# Reading a minibinder's interface with an Activator of Hsp90 ATPase homologue

The starting design was a 63-residue minibinder that laid its third helix against the target, with further contacts from its second helix and the loop between them. The target was an Activator of Hsp90 ATPase homologue 1/2-like C-terminal domain-containing protein from Actinomycetes.

Target sequence: MSAGNTITLDGRPALQFERHLKHSREKVWLAVTDPEHLSHWYPLRVTELEPRAGGRIMFDDGEGTIYTATITHFDPPRLFAFDEHDPEGREREYDDHLRIELHDEGAGCRLVFTHVMTDPSIADGVFKGWTACLDALVTQLDTTE

Starting binder: MREEILEAIELAKEKGLKDYEKELEEVLKNFDEFIEKYGPKTKIEYGLFRFLLRGILKEILSQ

All structures and binding effects here were predicted by a model, and experiments might show something different. Each round made replacements in the parent, meaning the best design so far, and was judged against it.

## Helix 3 and the preceding loop

Round 1 tried Phe51Arg in helix 3, where the phenylalanine lay against target Trp41, Ala132, Cys133 and Ala136. Predicted affinity decreased. The arginine hydrogen-bonded to the target backbone at His40, Trp41 and Tyr42 and still touched Trp41 and Cys133, but left both alanines. The new bonds probably did not repay the cost of putting a charge in a nonpolar patch.

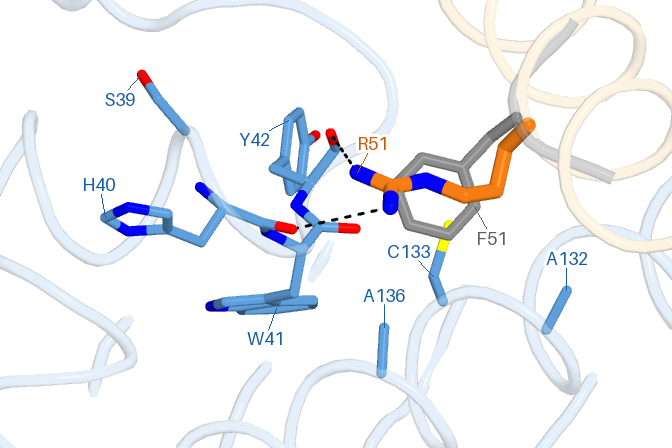
Phe51Arg, with the old side chain gray, the new one orange, and target residues including Trp41, Ala132 and Cys133 blue. Here and below, any dashes link polar atoms that lie close in one sampled model; the description keeps to bonds found in a majority of the models.

Round 2 made Lys43Tyr in the loop. The lysine had a salt bridge to target Asp96, a hydrogen bond to Thr118 and a backbone hydrogen bond to Tyr67, though it sat near the positive Arg92. The variant was predicted to bind more weakly. The tyrosine rested instead on target Asp86, Pro87, Arg90 and Arg92, and binder Lys41 lost its salt bridge to target Glu63. The rearranged contacts seemed a poor trade for the charge pairs.

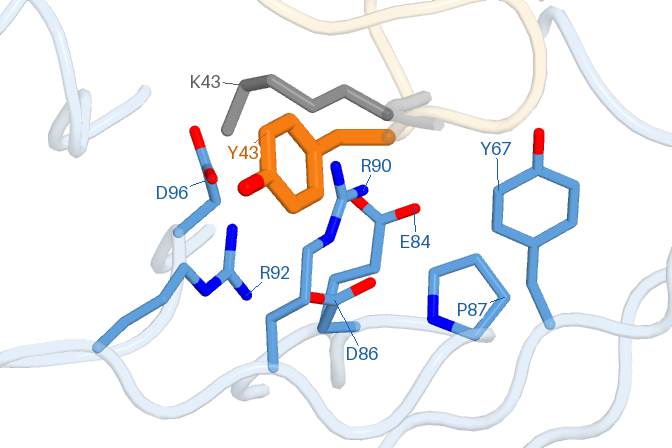
Lys43Tyr with target Tyr67, Asp86, Pro87, Arg90, Arg92 and Asp96.

Round 3 combined Glu45Asn/Phe51Met in helix 3. Glu45 touched target Ile122 and Val126 near the like-charged Asp96, while Phe51 covered the patch around target Trp41. Predicted affinity fell, and neither new side chain could be placed reliably. Losing the aromatic ring may have hurt again, but the two effects could not be separated.

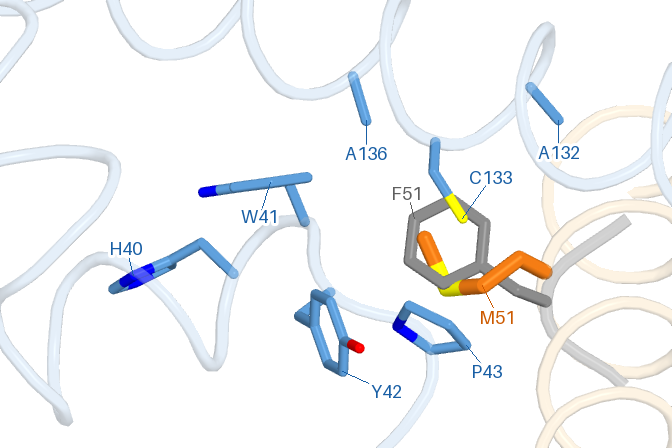
Phe51Met beside target Trp41, Pro43, Ala132, Cys133 and Ala136.

## The helix 2 contact

Round 4 introduced Asn30Lys, at a residue that rested on target Gly125. Predicted affinity decreased sharply. The model gave no dependable arrangement for the lysine, so contacts did not explain the loss. Repulsion from nearby target Lys128 was one possibility.

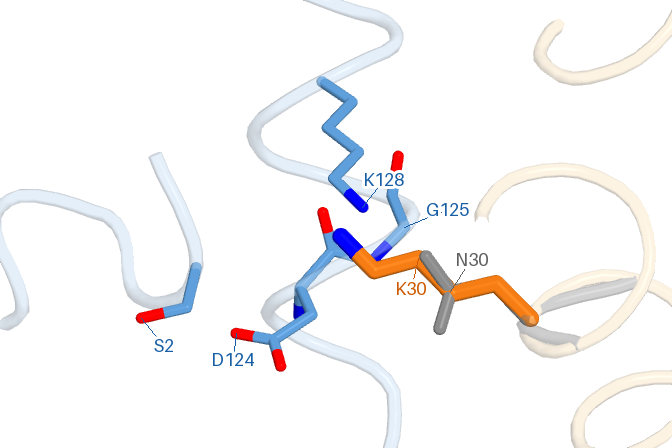
Asn30Lys laid onto the parent's pose, near target Asp124, Gly125 and Lys128.

## The start of helix 3

Round 5 tested Ile44Asn, where the isoleucine nestled against target Tyr42, Leu44 and Glu84. This design was predicted to bind far more weakly. The asparagine's position was uncertain, but burying an amide in place of a hydrocarbon was probably costly.

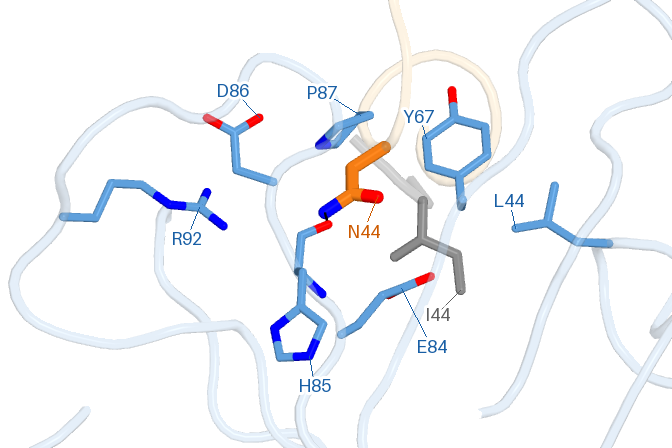
Ile44Asn near target Leu44, Tyr67 and Glu84.

Round 6 replaced the same isoleucine with a ring, Ile44His. Again predicted affinity dropped steeply, with no trustworthy contacts to inspect. Histidine offered bulk, but its polar nitrogens may have lacked partners.

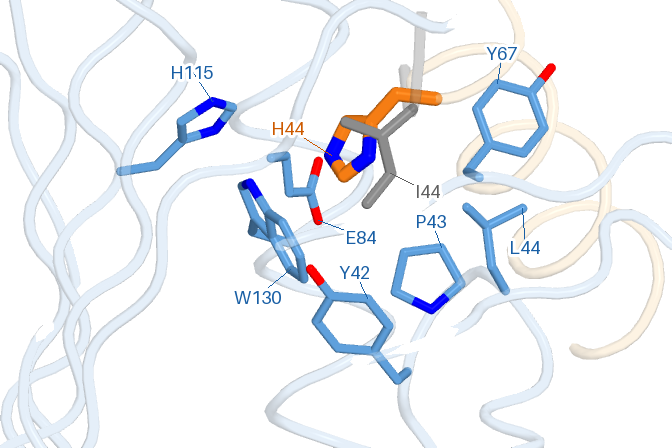
Ile44His among target Tyr42, Leu44, Tyr67, Glu84, His115 and Trp130.

Round 7 tried Ile44Thr, which kept the isoleucine's branching at that contact. Much weaker binding was predicted, and the pose was unresolved. Three polar replacements had now fared alike, suggesting that the site needed nonpolar surface. The starting design remained the parent.

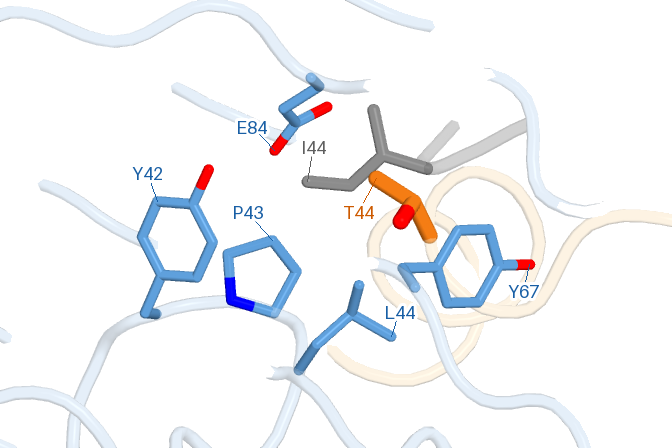
Ile44Thr laid onto the parent's pose, with target Tyr42, Leu44 and Glu84.

## Along the target helix

Round 8 made Phe49Tyr in helix 3, where the ring lay over target Gly125. Predicted affinity increased, and this variant became the parent. Tyrosine kept the same contact, so the gain had no evident structural explanation. Its hydroxyl might have suited a partly exposed position.

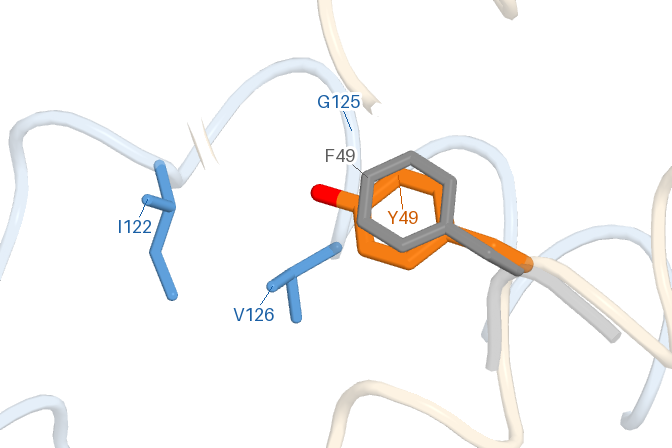
Phe49Tyr with target Ile122, Gly125 and Val126.

Round 9 paired Tyr38Glu/Leu48Phe. In the loop, Tyr38 hydrogen-bonded to target Asp119 and leaned on it and Ile122. In helix 3, Leu48 fitted among target Pro43, Val126, Gly129 and Trp130. The pair caused a large decrease in predicted affinity and left the binding geometry uncertain. Glutamate could have repelled target Asp119, or phenylalanine could have crowded the leucine's pocket, but neither was tested alone.

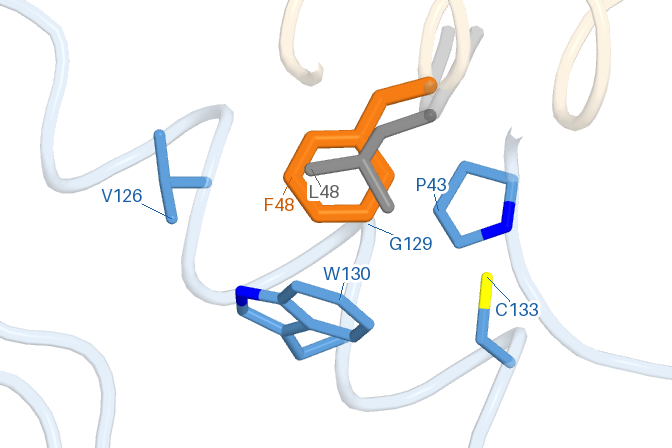
Leu48Phe among target Pro43, Val126, Gly129 and Trp130.

Round 10 tried Gly55Ser farther along helix 3, where the glycine had no consistent contact with the target. The variant was predicted to bind more tightly and was carried forward. Serine only grazed target Ala132, which explained little. It may have steadied the helix, being less flexible than glycine while still small.

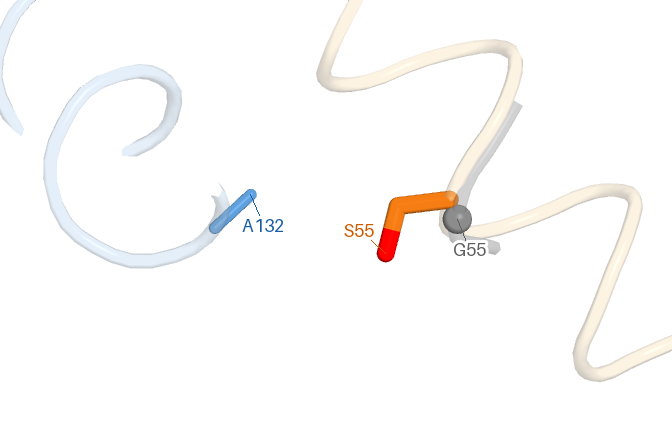
Gly55Ser next to target Ala132.

## Where the loop joins helix 3

Round 11 made Ile44Phe, returning to the isoleucine against target Tyr42, Leu44 and Glu84. Predicted affinity rose, giving a new parent. The ring kept the Glu84 contact and reached target Tyr67, Asp96 and His115. Meanwhile, binder Glu45 lost both an unfavorable approach to target Glu84 and a hydrogen bond to His115. Phenylalanine probably filled the pocket better than isoleucine, without the polarity of asparagine, histidine or threonine.

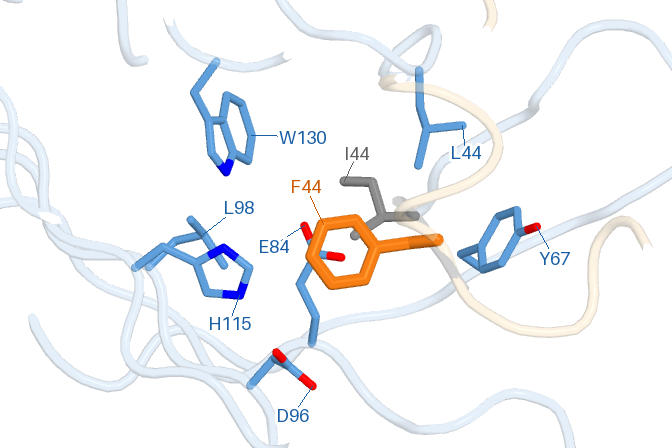
Ile44Phe among target Tyr67, Glu84, Asp96, His115 and Trp130.

Round 12 combined Thr42Glu/Gly47Met. Loop residue Thr42 touched target Glu88 and made a backbone hydrogen bond to Arg90, while Gly47 in helix 3 only brushed target Pro43 and Leu44. Tighter binding was predicted, and both replacements were kept.

Met47 settled against target Pro43, Leu44 and Asp61, while Glu42 touched target Glu88 despite their matching charges. Elsewhere, binder Glu45 gained contact with target His115, and binder Glu26 lost its salt bridge to target Lys128. Methionine plausibly filled empty space, but neither replacement could be credited separately.

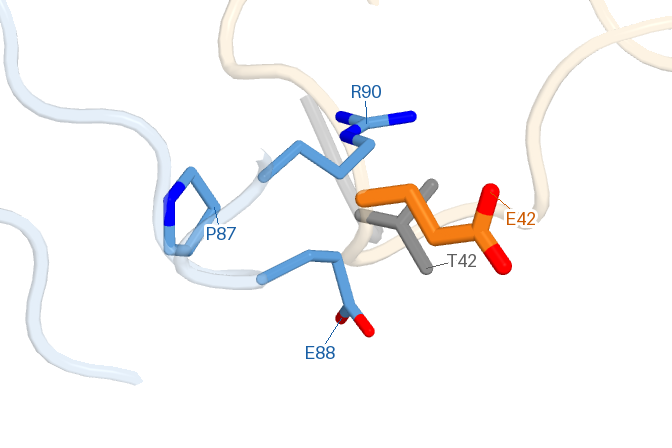
Thr42Glu near target Pro87, Glu88 and Arg90.

## The middle and end of helix 3

Round 13 tested Tyr49Arg, replacing the ring over target Gly125. Predicted affinity decreased greatly, and the arginine could not be positioned with confidence. Glycine leaves the backbone exposed, and an aromatic ring probably covered it better than a flexible, charged chain could.

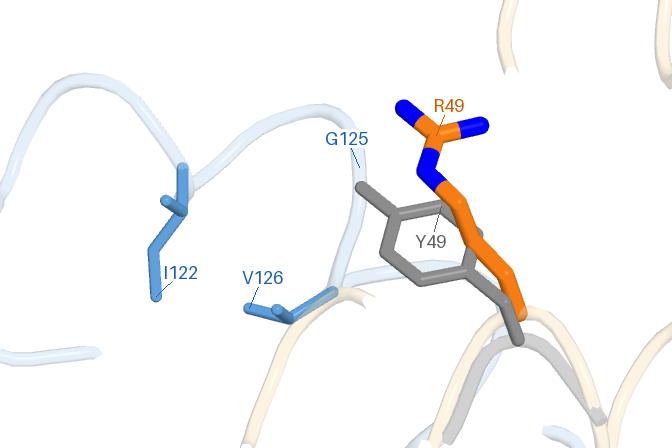
Tyr49Arg beside target Ile122, Gly125 and Val126.

Round 14 introduced Leu52Pro, where the leucine lay against target Lys128 and Gly129. The variant was predicted to bind much more weakly, and no reliable pose emerged. Proline lacks the backbone hydrogen that a helix needs for bonding, so it probably distorted helix 3 as well as removing the leucine's contacts.

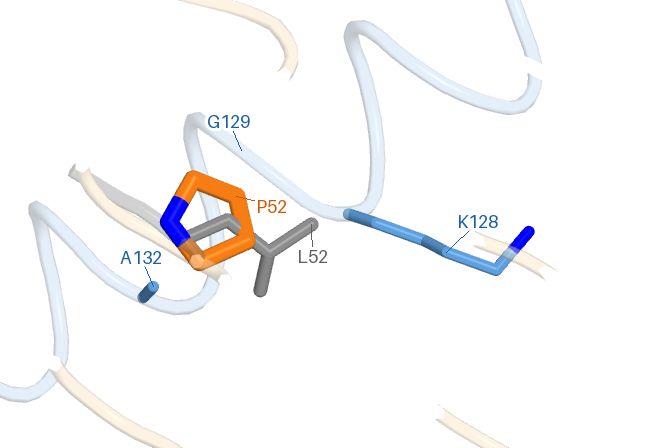
Leu52Pro laid onto the parent's pose, near target Lys128, Gly129 and Ala132.

Round 15 made Ser55Leu, at the serine that skimmed target Ala132. A large drop in predicted affinity followed. Leucine made fuller contact with Ala132, and binder Lys43 gained contact with target Ile122, so the contacts did not account for the loss. Since both glycine and serine did better in their rounds as parent residues, the position may have favored a small side chain.

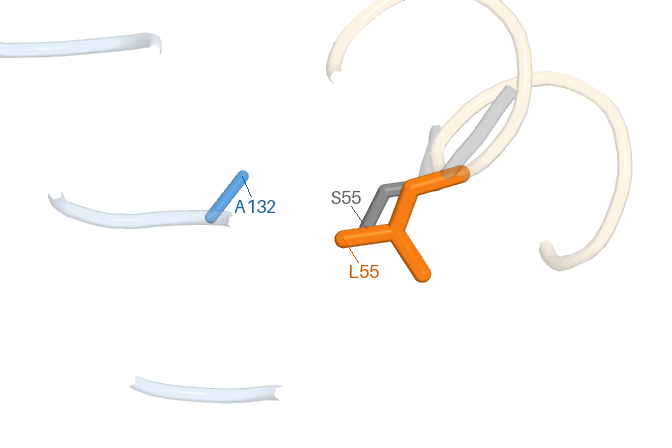
Ser55Leu next to target Ala132.

Round 16 tried Leu48Ala, shortening the side chain seated among target Pro43, Val126, Gly129 and Trp130. Predicted affinity fell sharply. Although the new geometry was uncertain, alanine likely left a hydrophobic gap at the center of the interface.

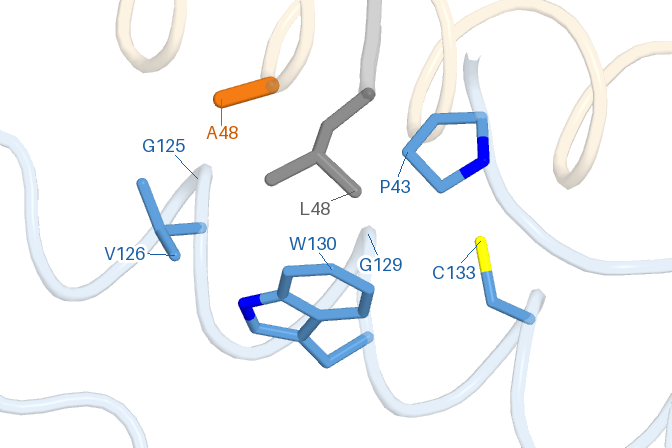
Leu48Ala among target Pro43, Val126, Gly129 and Trp130.

Round 17 made Tyr49Thr, again at the ring covering target Gly125. This variant was predicted to bind far more weakly. Threonine made no lasting contact with the target. Salt bridges formed from binder Glu26 to target Lys128 and from binder Lys43 to target Glu63, but binder Lys41 lost its own to target Glu63 and Asp61, among other shifts. Together with the arginine result, this suggested that the ring mattered and a hydroxyl alone could not substitute.

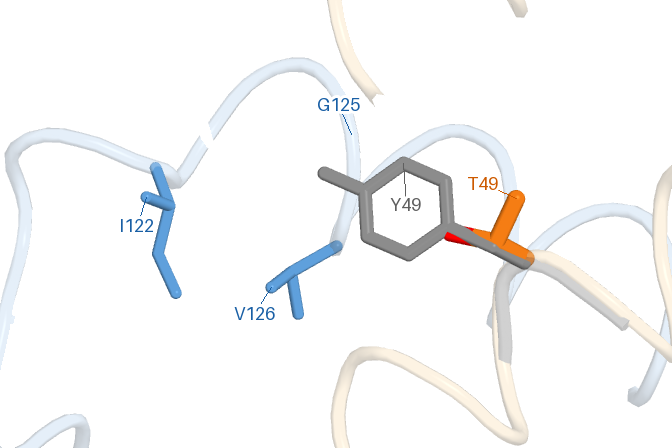
Tyr49Thr beside target Ile122, Gly125 and Val126.

## The interface as a whole

The best design was the one from round 12, carrying Thr42Glu/Ile44Phe/Gly47Met/Phe49Tyr/Gly55Ser. It was predicted to bind far more tightly than the start, with a confidently modelled interface.

Final binder: MREEILEAIELAKEKGLKDYEKELEEVLKNFDEFIEKYGPKEKFEYMLYRFLLRSILKEILSQ

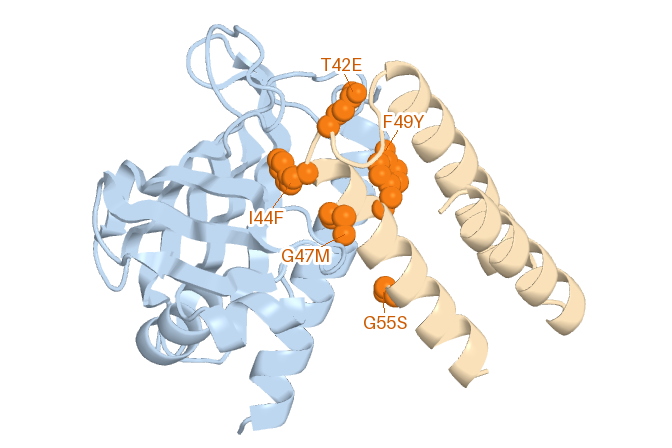
The final complex, with the target pale blue, the binder pale orange, and side chains that differ from the start as orange spheres.

The predictions favored a largely hydrophobic face on binder helix 3. It needed a large nonpolar side chain at 44, with phenylalanine the best tried, and leucine at 48 against target Val126 and Trp130. Aromatic rings did best at 49, over target Gly125, and at 51, beside target Trp41. Leucine at 52 and a small serine at 55 completed the face, along with Met47, which was favored together with Glu42 but never tested alone.

Around that face, the favored design kept binder Lys41 and Lys43 paired with target acids, Tyr38 bonded to target Asp119, and a neutral Asn30 against the target helix. The predictions argued against polar residues at 44, shrinking 48, losing the ring at 49 or 51, proline at 52, leucine at 55, tyrosine at 43 and lysine at 30.